Researcher: This site mixes oily side chains on helices with charged ones on strands. How can a binder cover the first kind while giving the second the polar partners they need?

Modeller: That is the problem facing this nanobody, whose target is a DUF4878 domain-containing protein from Neisseria. All structures and binding outcomes here are computed, and none is measured.

Researcher: The target sequence is: MRILSKSLSTLAVMMLVACSGHSPEDTAKDFTQKSYEGDAEAVIAMIHFPDQEKNKPGVEDMLNGKVKAAVSQQKAYADEYGGIDEISADPAVISGENNDAAQVEVHIRFKQGETKDDNVRLIKTDDGWKVRL

The starting nanobody is: QVQLQESGGGLVQAGGSLRLSCAASGRTFFINAMGWFRQAPGKEREFVTAISGFSGYANYADSVKGRFTISRDNAKNTAYLQMNSLKPEDTAVYYCAGSPFNPSRRASSYKYWGQGTQVTVSS

Co-folded model of the target and the binder:
Amino acid sequence: MRILSKSLSTLAVMMLVACSGHSPEDTAKDFTQKSYEGDAEAVIAMIHFPDQEKNKPGVEDMLNGKVKAAVSQQKAYADEYGGIDEISADPAVISGENNDAAQVEVHIRFKQGETKDDNVRLIKTDDGWKVRL
Amino acid sequence: QVQLQESGGGLVQAGGSLRLSCAASGRTFFINAMGWFRQAPGKEREFVTAISGFSGYANYADSVKGRFTISRDNAKNTAYLQMNSLKPEDTAVYYCAGSPFNPSRRASSYKYWGQGTQVTVSS
């Protein structure tokens, strides 16, 4: 019975990692969808700010204000065409010495038939993939 | 409403330089992605370059790498295209493009467009 408990612990760890991880493609789609939905708080949470930028006074608040403005513009655009109908992503293009950079092309169809594409740049962090603006 | 206005086009001899400007108006909006596309006579519109206002990340078409440089002044909401070592094949109407978030090589990513400025490079 003790040997089986070690095997179950290994399987649980592997399952937790698989269940908790988002691909760069999923992150890019979620970022894009939330931006067109007007969810500025969700969008801000997905953005990577380098540590050097986080420690400067007022910089984070200024960047968040610009992100909120950009999200508002994205939502206004989507609302003009009835909202998102379908969203898809191409396979990520991975780069960097540690395979920690990605670019993902995201394709959007709106309910009224207009289409757009977005290129999303990402970096892998301790908290998973985050968007680089 | 966001409006884009190009300036700085003209006639220049091959090997010369030209600097284009693209000013965005719309005092309440920041346009993160600004870029340039061009259309030569009888050809489809093609990507030249784009830049992020957040990071300064820039992307270039292979045909212009090393010769063209994009920059921007976020306070003026203005992008600049420095074009060096110009060739006759650079002759085109150059269009400024803008989008709220991501610079892209695809015209379909851009929501705001200028009217275009002519660049002519003579032999």
């Amino acid at each position: 019975m003790r040997i089986l408990s070690k095997s179950l612990s290994t399987l649980a760890v592997m399952m937790l990692v698989a269940c908790s991880g988002h691909s760069p493609e999923d992150t890019a789609k979620d970022f894009t969808q939330k931006s067109y939905e007007g969810d500025a708080e969700a969008v801000i949470a997905m953005i990577h700010f380098p540590d050097q930028e986080k420690n400067k006074p007022g910089v984070e608040d200024m960047l968040n204000g610009k992100v909120k403005a950009a999200v508002s513009q994205q939502k206004a655009y989507a609302d003009e065409y009835g909202g998102i109908d379908e969203i898809s992503a191409d396979p990520a293009v991975i780069s960097g010495e540690n395979n920690d950079a990605a670019q993902v092309e995201v394709h959007i169809r709106f309910k009224q038939g207009e289409t757009k594409d977005d290129n999303v740049r990402l970096i892998k962090t301790d908290d998973g993939w985050k968007v680089r603006l | 409403q966001v409006q884009l206005q190009e300036s700085g086009g003209g006639l220049v001899q091959a090997g010369g330089s030209l600097r284009l400007s693209c000013a965005a108006s719309g005092r309440t909006f920041f346009i993160n992605a600004m870029g340039w596309f061009r259309q030569a006579p009888g050809k489809e519109r093609e990507f030249v370059t784009a830049i992020s206002g957040f990071s300064g990340y820039a992307n270039y078409a292979d045909s212009v790498k090393g010769r063209f440089t994009i920059s921007r002044d976020n306070a003026k909401n203005t992008a600049y295209l420095q074009m060096n070592s110009l060739k006759p094949e650079d002759t085109a109407v150059y269009y400024c493009a803008g989008s709220p978030f991501n610079p892209s090589r695809r015209a379909s990513s851009y929501k705001y467009w200028g009217q275009g400025t002519q660049v002519t490079v003579s032999s």

Numbering runs sequentially along each chain, with no antibody scheme. Where do the loops sit?

Modeller: The binder's CDR1 lies against a target helix, at K66 and Q73. CDR2 meets the target's L63, R121 and terminal L133. CDR3 stretches from the helices to the strand around the target's D117. Each trial mutates the working design, the best so far.

Researcher: Following P100L and S109T, how does the binder compare with the start?

Modeller: It is predicted to bind better and becomes the working design. In CDR3, L100 lies against the target's A70, Q73 and Q74, as proline did. T109 keeps serine's hydrogen bond to the target's D117 backbone and also touches D118. Both add nonpolar bulk, which may improve the fit, but neither is tested alone.

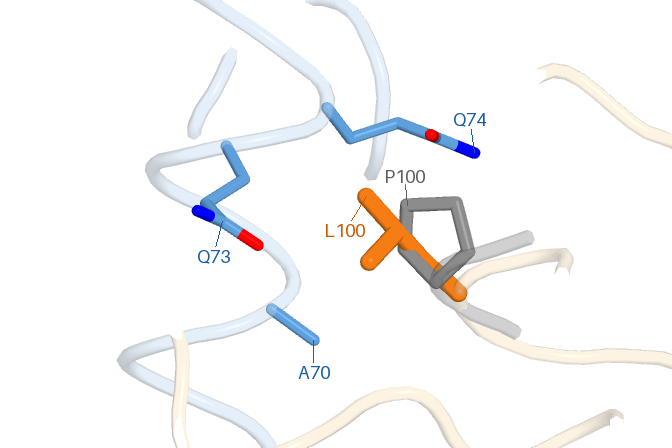
P100L beside the target's A70, Q73 and Q74, with the old side chain gray, the new one orange and target residues blue. Here and below, any dashes link polar atoms that lie close in one sampled model; some don't hold up in repeat predictions, and the text doesn't count them.

Researcher: Do Y57S and T109S make it a weaker binder?

Modeller: Yes, much weaker in the prediction, so both are dropped. In CDR2, Y57 rests against the target's R121, which serine scarcely reaches. S109 loses the bond to D117 and only grazes that strand. Aromatic rings pack well against arginine, so losing the ring may be part of the cost.

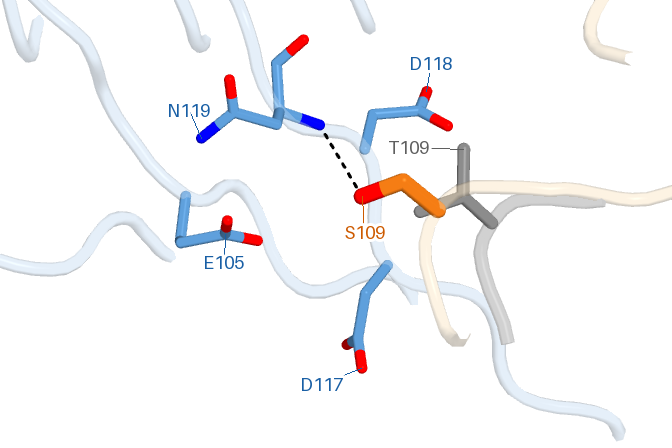
T109S near the target's E105, D117, D118 and N119.

Researcher: With F30K, S55R and Y110P, should we expect an improvement?

Modeller: No, expect a steep decline, and the working design stays. The binder's F30 packs against the target's K66, S55 hydrogen-bonds to the L133 backbone, and Y110 bonds through its own backbone to K116. The variant has no reliable pose, so explanations are tentative: lysine could repel K66, arginine could crowd L133, and proline lacks a backbone NH.

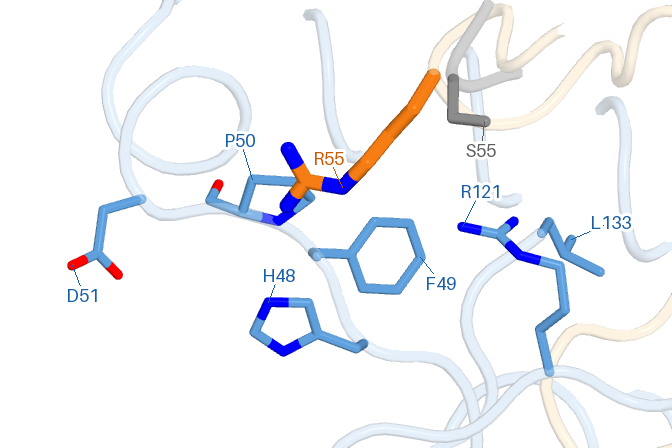
S55R, laid onto the earlier design's pose, near the target's H48, F49, R121 and L133.

Researcher: Are S52K and Y112E bad news for binding?

Modeller: Yes, very bad news in the model, and neither is kept. S52 in CDR2 also hydrogen-bonds to the target's L133 backbone, while Y112 in CDR3 has no consistent contact. The variant cannot be placed with confidence. Lysine may be too long for serine's spot, though Y112E could harm the loop itself.

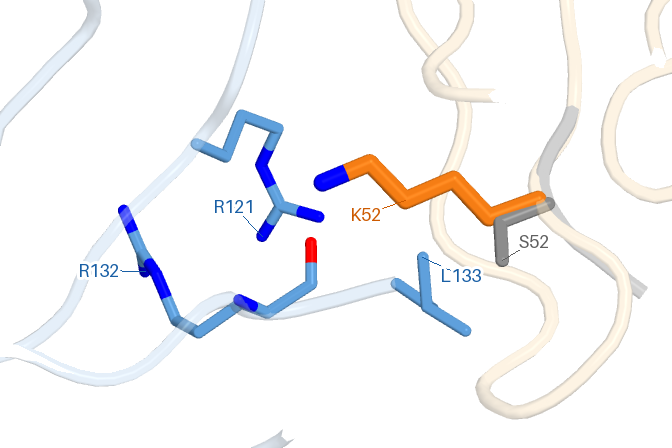
S52K, laid onto the earlier design's pose, near the target's R121, R132 and L133.

Researcher: Do F29L and S99D leave affinity intact?

Modeller: Predicted affinity actually rises, and both join the working design. In CDR1, F29 now touches the target's A69, whereas leucine touches Q73. Position 99 in CDR3 has no lasting contact as serine or aspartate, and the binder's T109 loses its touch on D118. The contacts don't explain this gain.

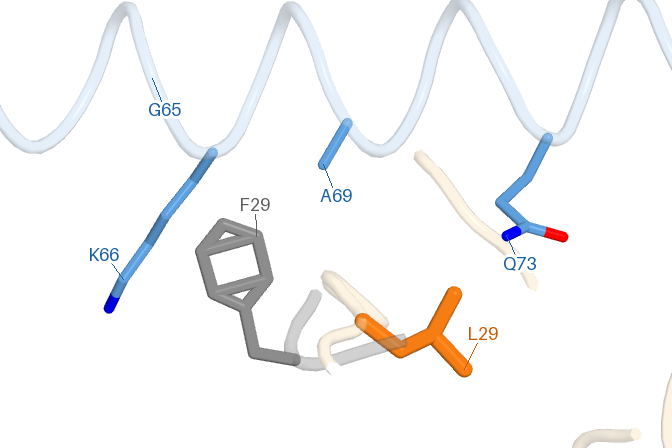
F29L beside the target's K66, A69 and Q73.

Researcher: Following F30S and S108T, how does binding compare?

Modeller: It is predicted to be worse, so we keep neither. The binder's F30 covers the target's K66 and A70. Serine touches A69 and A70 and hydrogen-bonds to Q73, but leaves K66. In CDR3, T108 holds the target's D117 as serine did, while S52 loses its bond to L133. The new polar contact may not repay the loss of a ring against lysine's hydrocarbon stem.

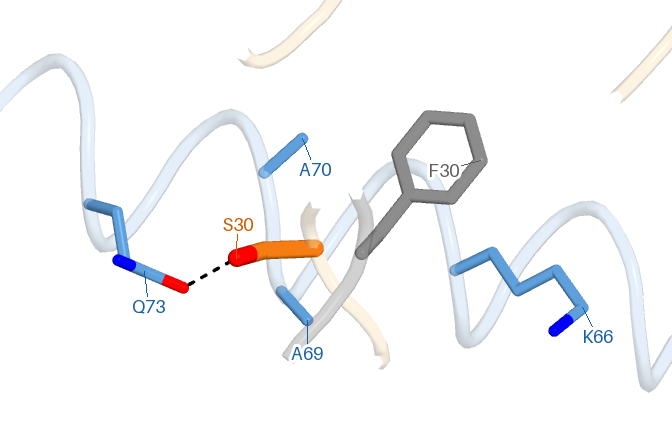
F30S beside the target's K66, A69, A70 and Q73.

Researcher: Does F30S with K111N weaken the binder?

Modeller: Yes, greatly, according to the model, and the pair is discarded. S30 again trades the target's K66 for a bond to Q73. In CDR3, K111 hydrogen-bonds to the target's Y36 and Q74 and lies against Y36 and Y77. Asparagine gives these up for a bond to K116, probably because it is too short to reach them.

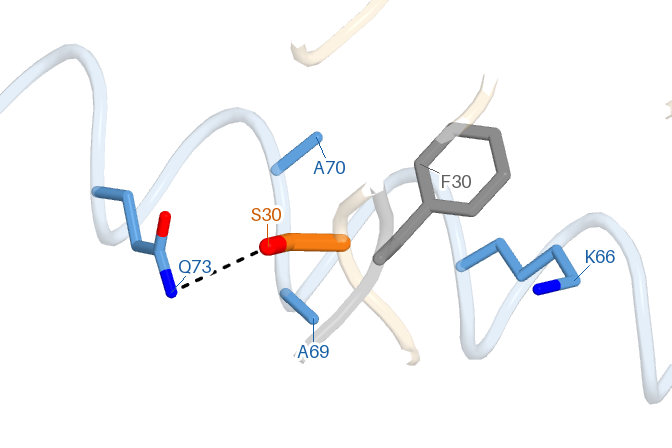
F30S with the target's K66, A69, A70 and Q73.

Researcher: Should we expect F30D, S52F and T109Y to help?

Modeller: No, expect much poorer binding, leaving the working design as it is. No dependable pose emerges. Aspartate removes the ring lying on the target's K66 and A70. The other mutations put large rings where small hydroxyl side chains bond to the target backbone, at L133 and D117. Any of these could be responsible.

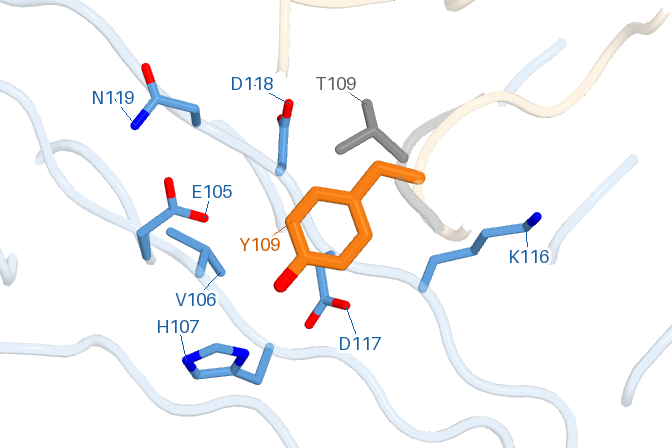
T109Y, laid onto the earlier design's pose, near the target's E105, H107 and K116 through N119.

Researcher: Are T109S and K111N bad news?

Modeller: Yes, the predicted loss is large, and both are rejected. S109 preserves the bond to the target's D117 backbone, but N111 again abandons Y36, Q74 and Y77 for K116. Two steep declines now share K111N, which suggests that lysine's reach matters.

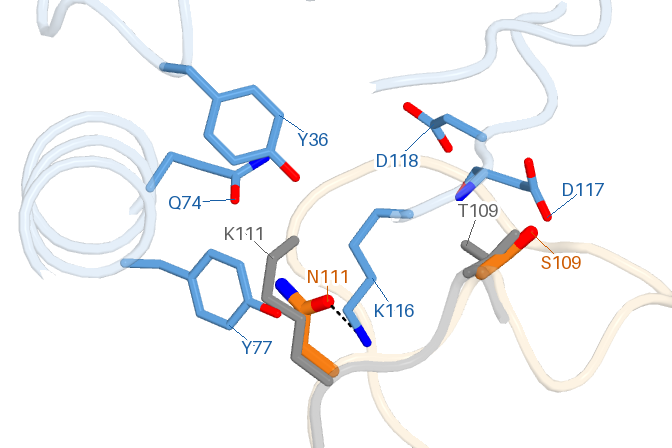
K111N and T109S with the target's Y36, Q74, Y77, K116, D117 and D118.

Researcher: Does affinity survive Y57E and T109S?

Modeller: No, predicted affinity drops, so the working design stands. E57 replaces the ring's packing on the target's R121 with salt bridges to R121 and R132. S109 still bonds to D117, though the binder's N102 loses contact with D118. Exposed salt bridges compete with water and may be worth less than the ring, but the mutations aren't separated.

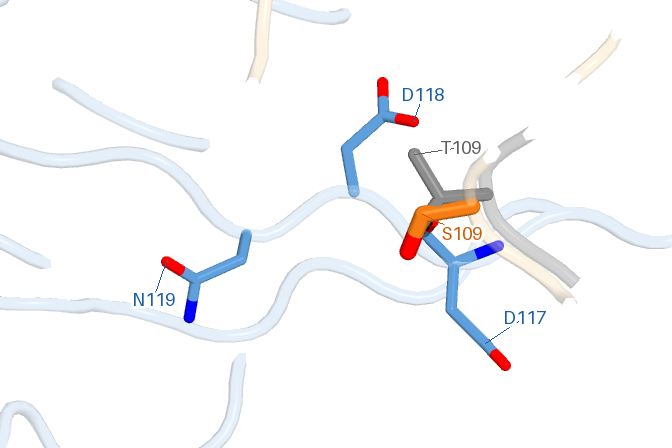
T109S beside the target's D117, D118 and N119.

Researcher: Following S55G and Y110F, where does the binder stand?

Modeller: It is predicted to bind far worse, with no trustworthy pose, and neither mutation stays. Glycine removes the hydroxyl that bonds to the target's L133 backbone and may loosen CDR2. Y110 bonds to the target's K116 through its backbone, which phenylalanine retains. That makes S55G the easier suspect, without proving it.

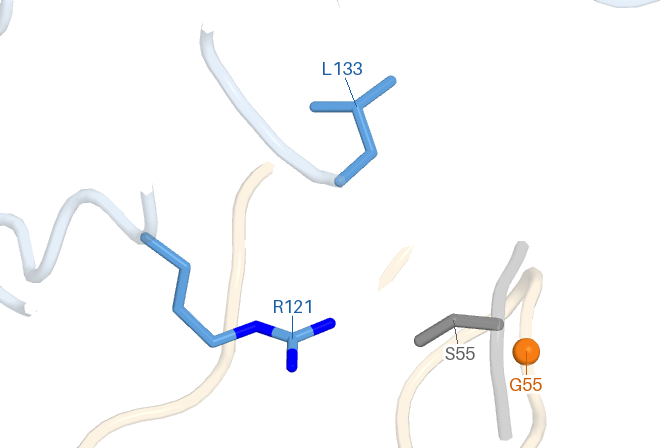
S55G near the target's R121 and L133.

Researcher: Do F54Y, T109K and K111L weaken binding?

Modeller: Yes, sharply in the prediction, so none is carried forward. The pose is unresolved. In CDR2, F54 sits against the target's L63 and L133, an oily setting that may not suit an added hydroxyl. K109 loses the short hydroxyl side chain that bonds to D117, and L111 cannot make lysine's hydrogen bonds to Y36 and Q74.

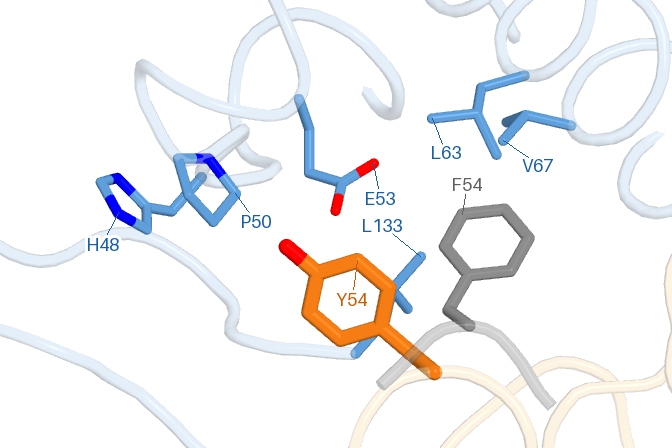
F54Y near the target's H48, L63, V67 and L133.

Researcher: If we introduce Y57Q and F101Y, should the binder improve?

Modeller: No, expect a large decline, and we set both aside. The model finds no convincing placement. Glutamine removes the ring on the target's R121. In CDR3, F101 nestles among the target's F31, A70, Q74 and L133, where tyrosine might bury a hydroxyl without a partner.

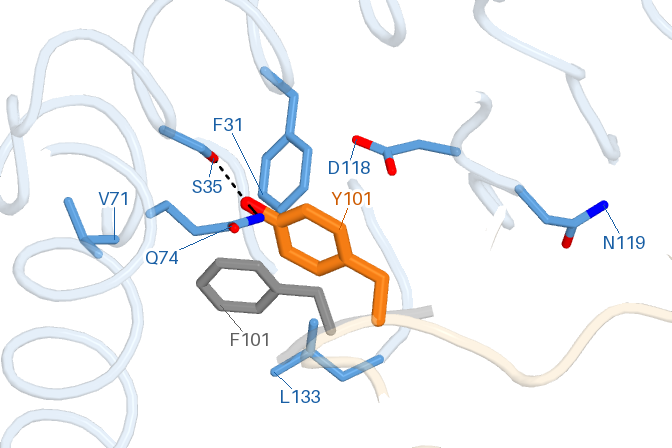
F101Y among the target's F31, S35, V71, Q74 and L133.

Researcher: Are N102H, S108T and T109S bad news for binding?

Modeller: No, the prediction is good news, and all three enter the working design. In CDR3, N102 bonds to the target's D118 and touches D118 and N119. Histidine gives up the bond but extends the packing to F31 and V120. T108 keeps its bond to the target's D117 and adds one between the backbones. S109 keeps its D117 bond, and its backbone takes over the K116 bond from Y110.

The binder's D99 now forms a salt bridge with the target's K116, while K111 loses Y36 and sits near K116's like charge. Broader packing and closer strand pairing plausibly outweigh those costs. The other two mutations also appear in declines, so N102H is a tempting explanation, but it is never isolated.

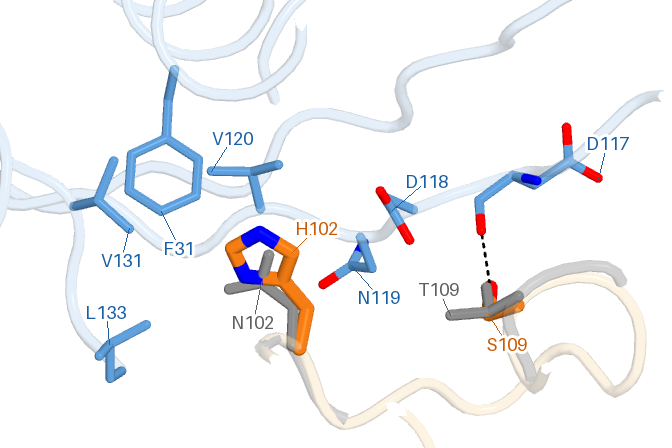
N102H and T109S with the target's F31, D117, D118, N119 and V120.

Researcher: Do F101H and R106F leave affinity intact?

Modeller: No, computed affinity falls steeply, and neither is adopted. No credible pose remains. Histidine puts a more polar ring against the target's F31 and L133. Phenylalanine removes the salt bridges from CDR3's R106 to the target's E105 and D117. Either mismatch could be costly.

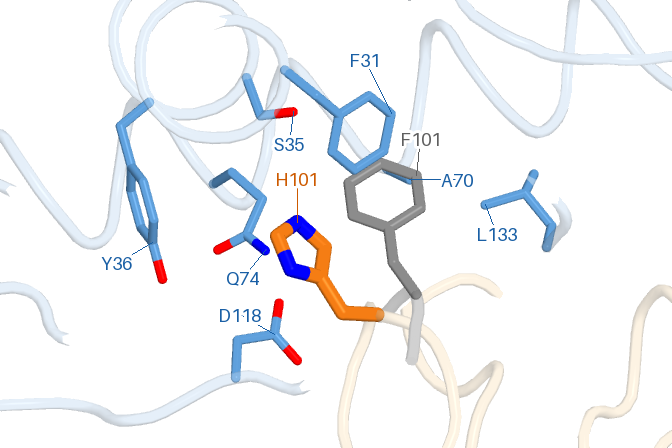
F101H among the target's F31, S35, A70, Q74 and L133.

Researcher: Following F30W and S109Q, how does the binder compare?

Modeller: It is modelled as binding worse, so the working design is unchanged. W30 keeps the target's K66 but loses A70. Q109 trades serine's bonds to K116 and D117 for bonds to E105 and the N119 backbone, and packs along the strand. The binder's T108 loses its backbone pairing and D99 its salt bridge, suggesting that CDR3 is nudged out of position.

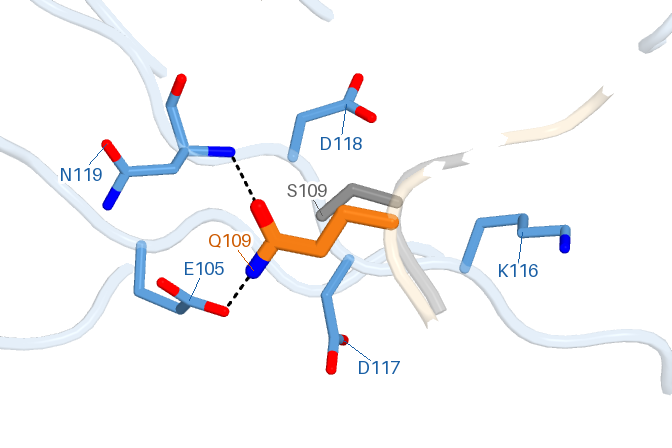
S109Q with the target's E105 and K116 through N119.

Researcher: Do S52R and S55L make a weaker binder?

Modeller: Yes, a far weaker one is predicted, and both are dropped. Each replaces a serine bonded to the target's L133 backbone with something much bulkier, and the pose becomes uncertain. Every variant altering either serine fares badly, which suggests this spot favors small hydroxyl side chains.

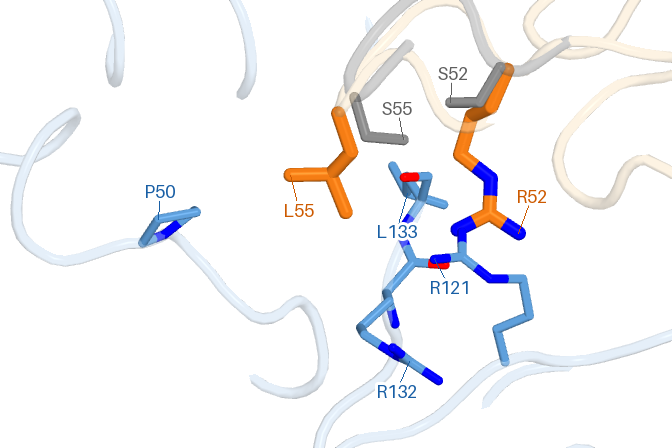
S55L and S52R, laid onto the earlier design's pose, near the target's P50, R121, R132 and L133.

Researcher: Which design is best overall?

Modeller: The one carrying F29L, S99D, P100L, N102H and S108T, with position 109 back to serine. It is predicted to bind far better than the start, with a confidently modelled interface.

Its sequence is: QVQLQESGGGLVQAGGSLRLSCAASGRTLFINAMGWFRQAPGKEREFVTAISGFSGYANYADSVKGRFTISRDNAKNTAYLQMNSLKPEDTAVYYCAGDLFHPSRRATSYKYWGQGTQVTVSS

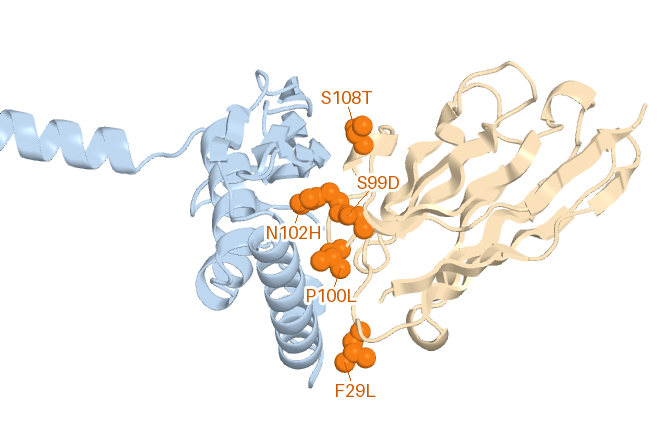
The final complex, with the target pale blue, the binder pale orange and side chains that differ from the start as orange spheres.

Researcher: What does this target want from a binder?

Modeller: Since mutations always come in groups, these are inferences. On the oily surfaces, the predictions favor phenylalanine at binder positions 30, 54 and 101, leucine at 100 against the helix, and histidine at 102 reaching the target's F31 and V120. They favor tyrosine at 57 against R121, and serines at 52 and 55 for the L133 backbone.

Along the charged strand, they favor small hydroxyl side chains at binder positions 108 and 109, arginine at 106 for the target's E105 and D117, and aspartate at 99 near K116. A long lysine at 111 reaches Q74 and Y77. They disfavor bulk at 52, 55 and 109, added polarity at 54 and 101, shortening K111, and trading the rings at 30 and 57 for polar contacts.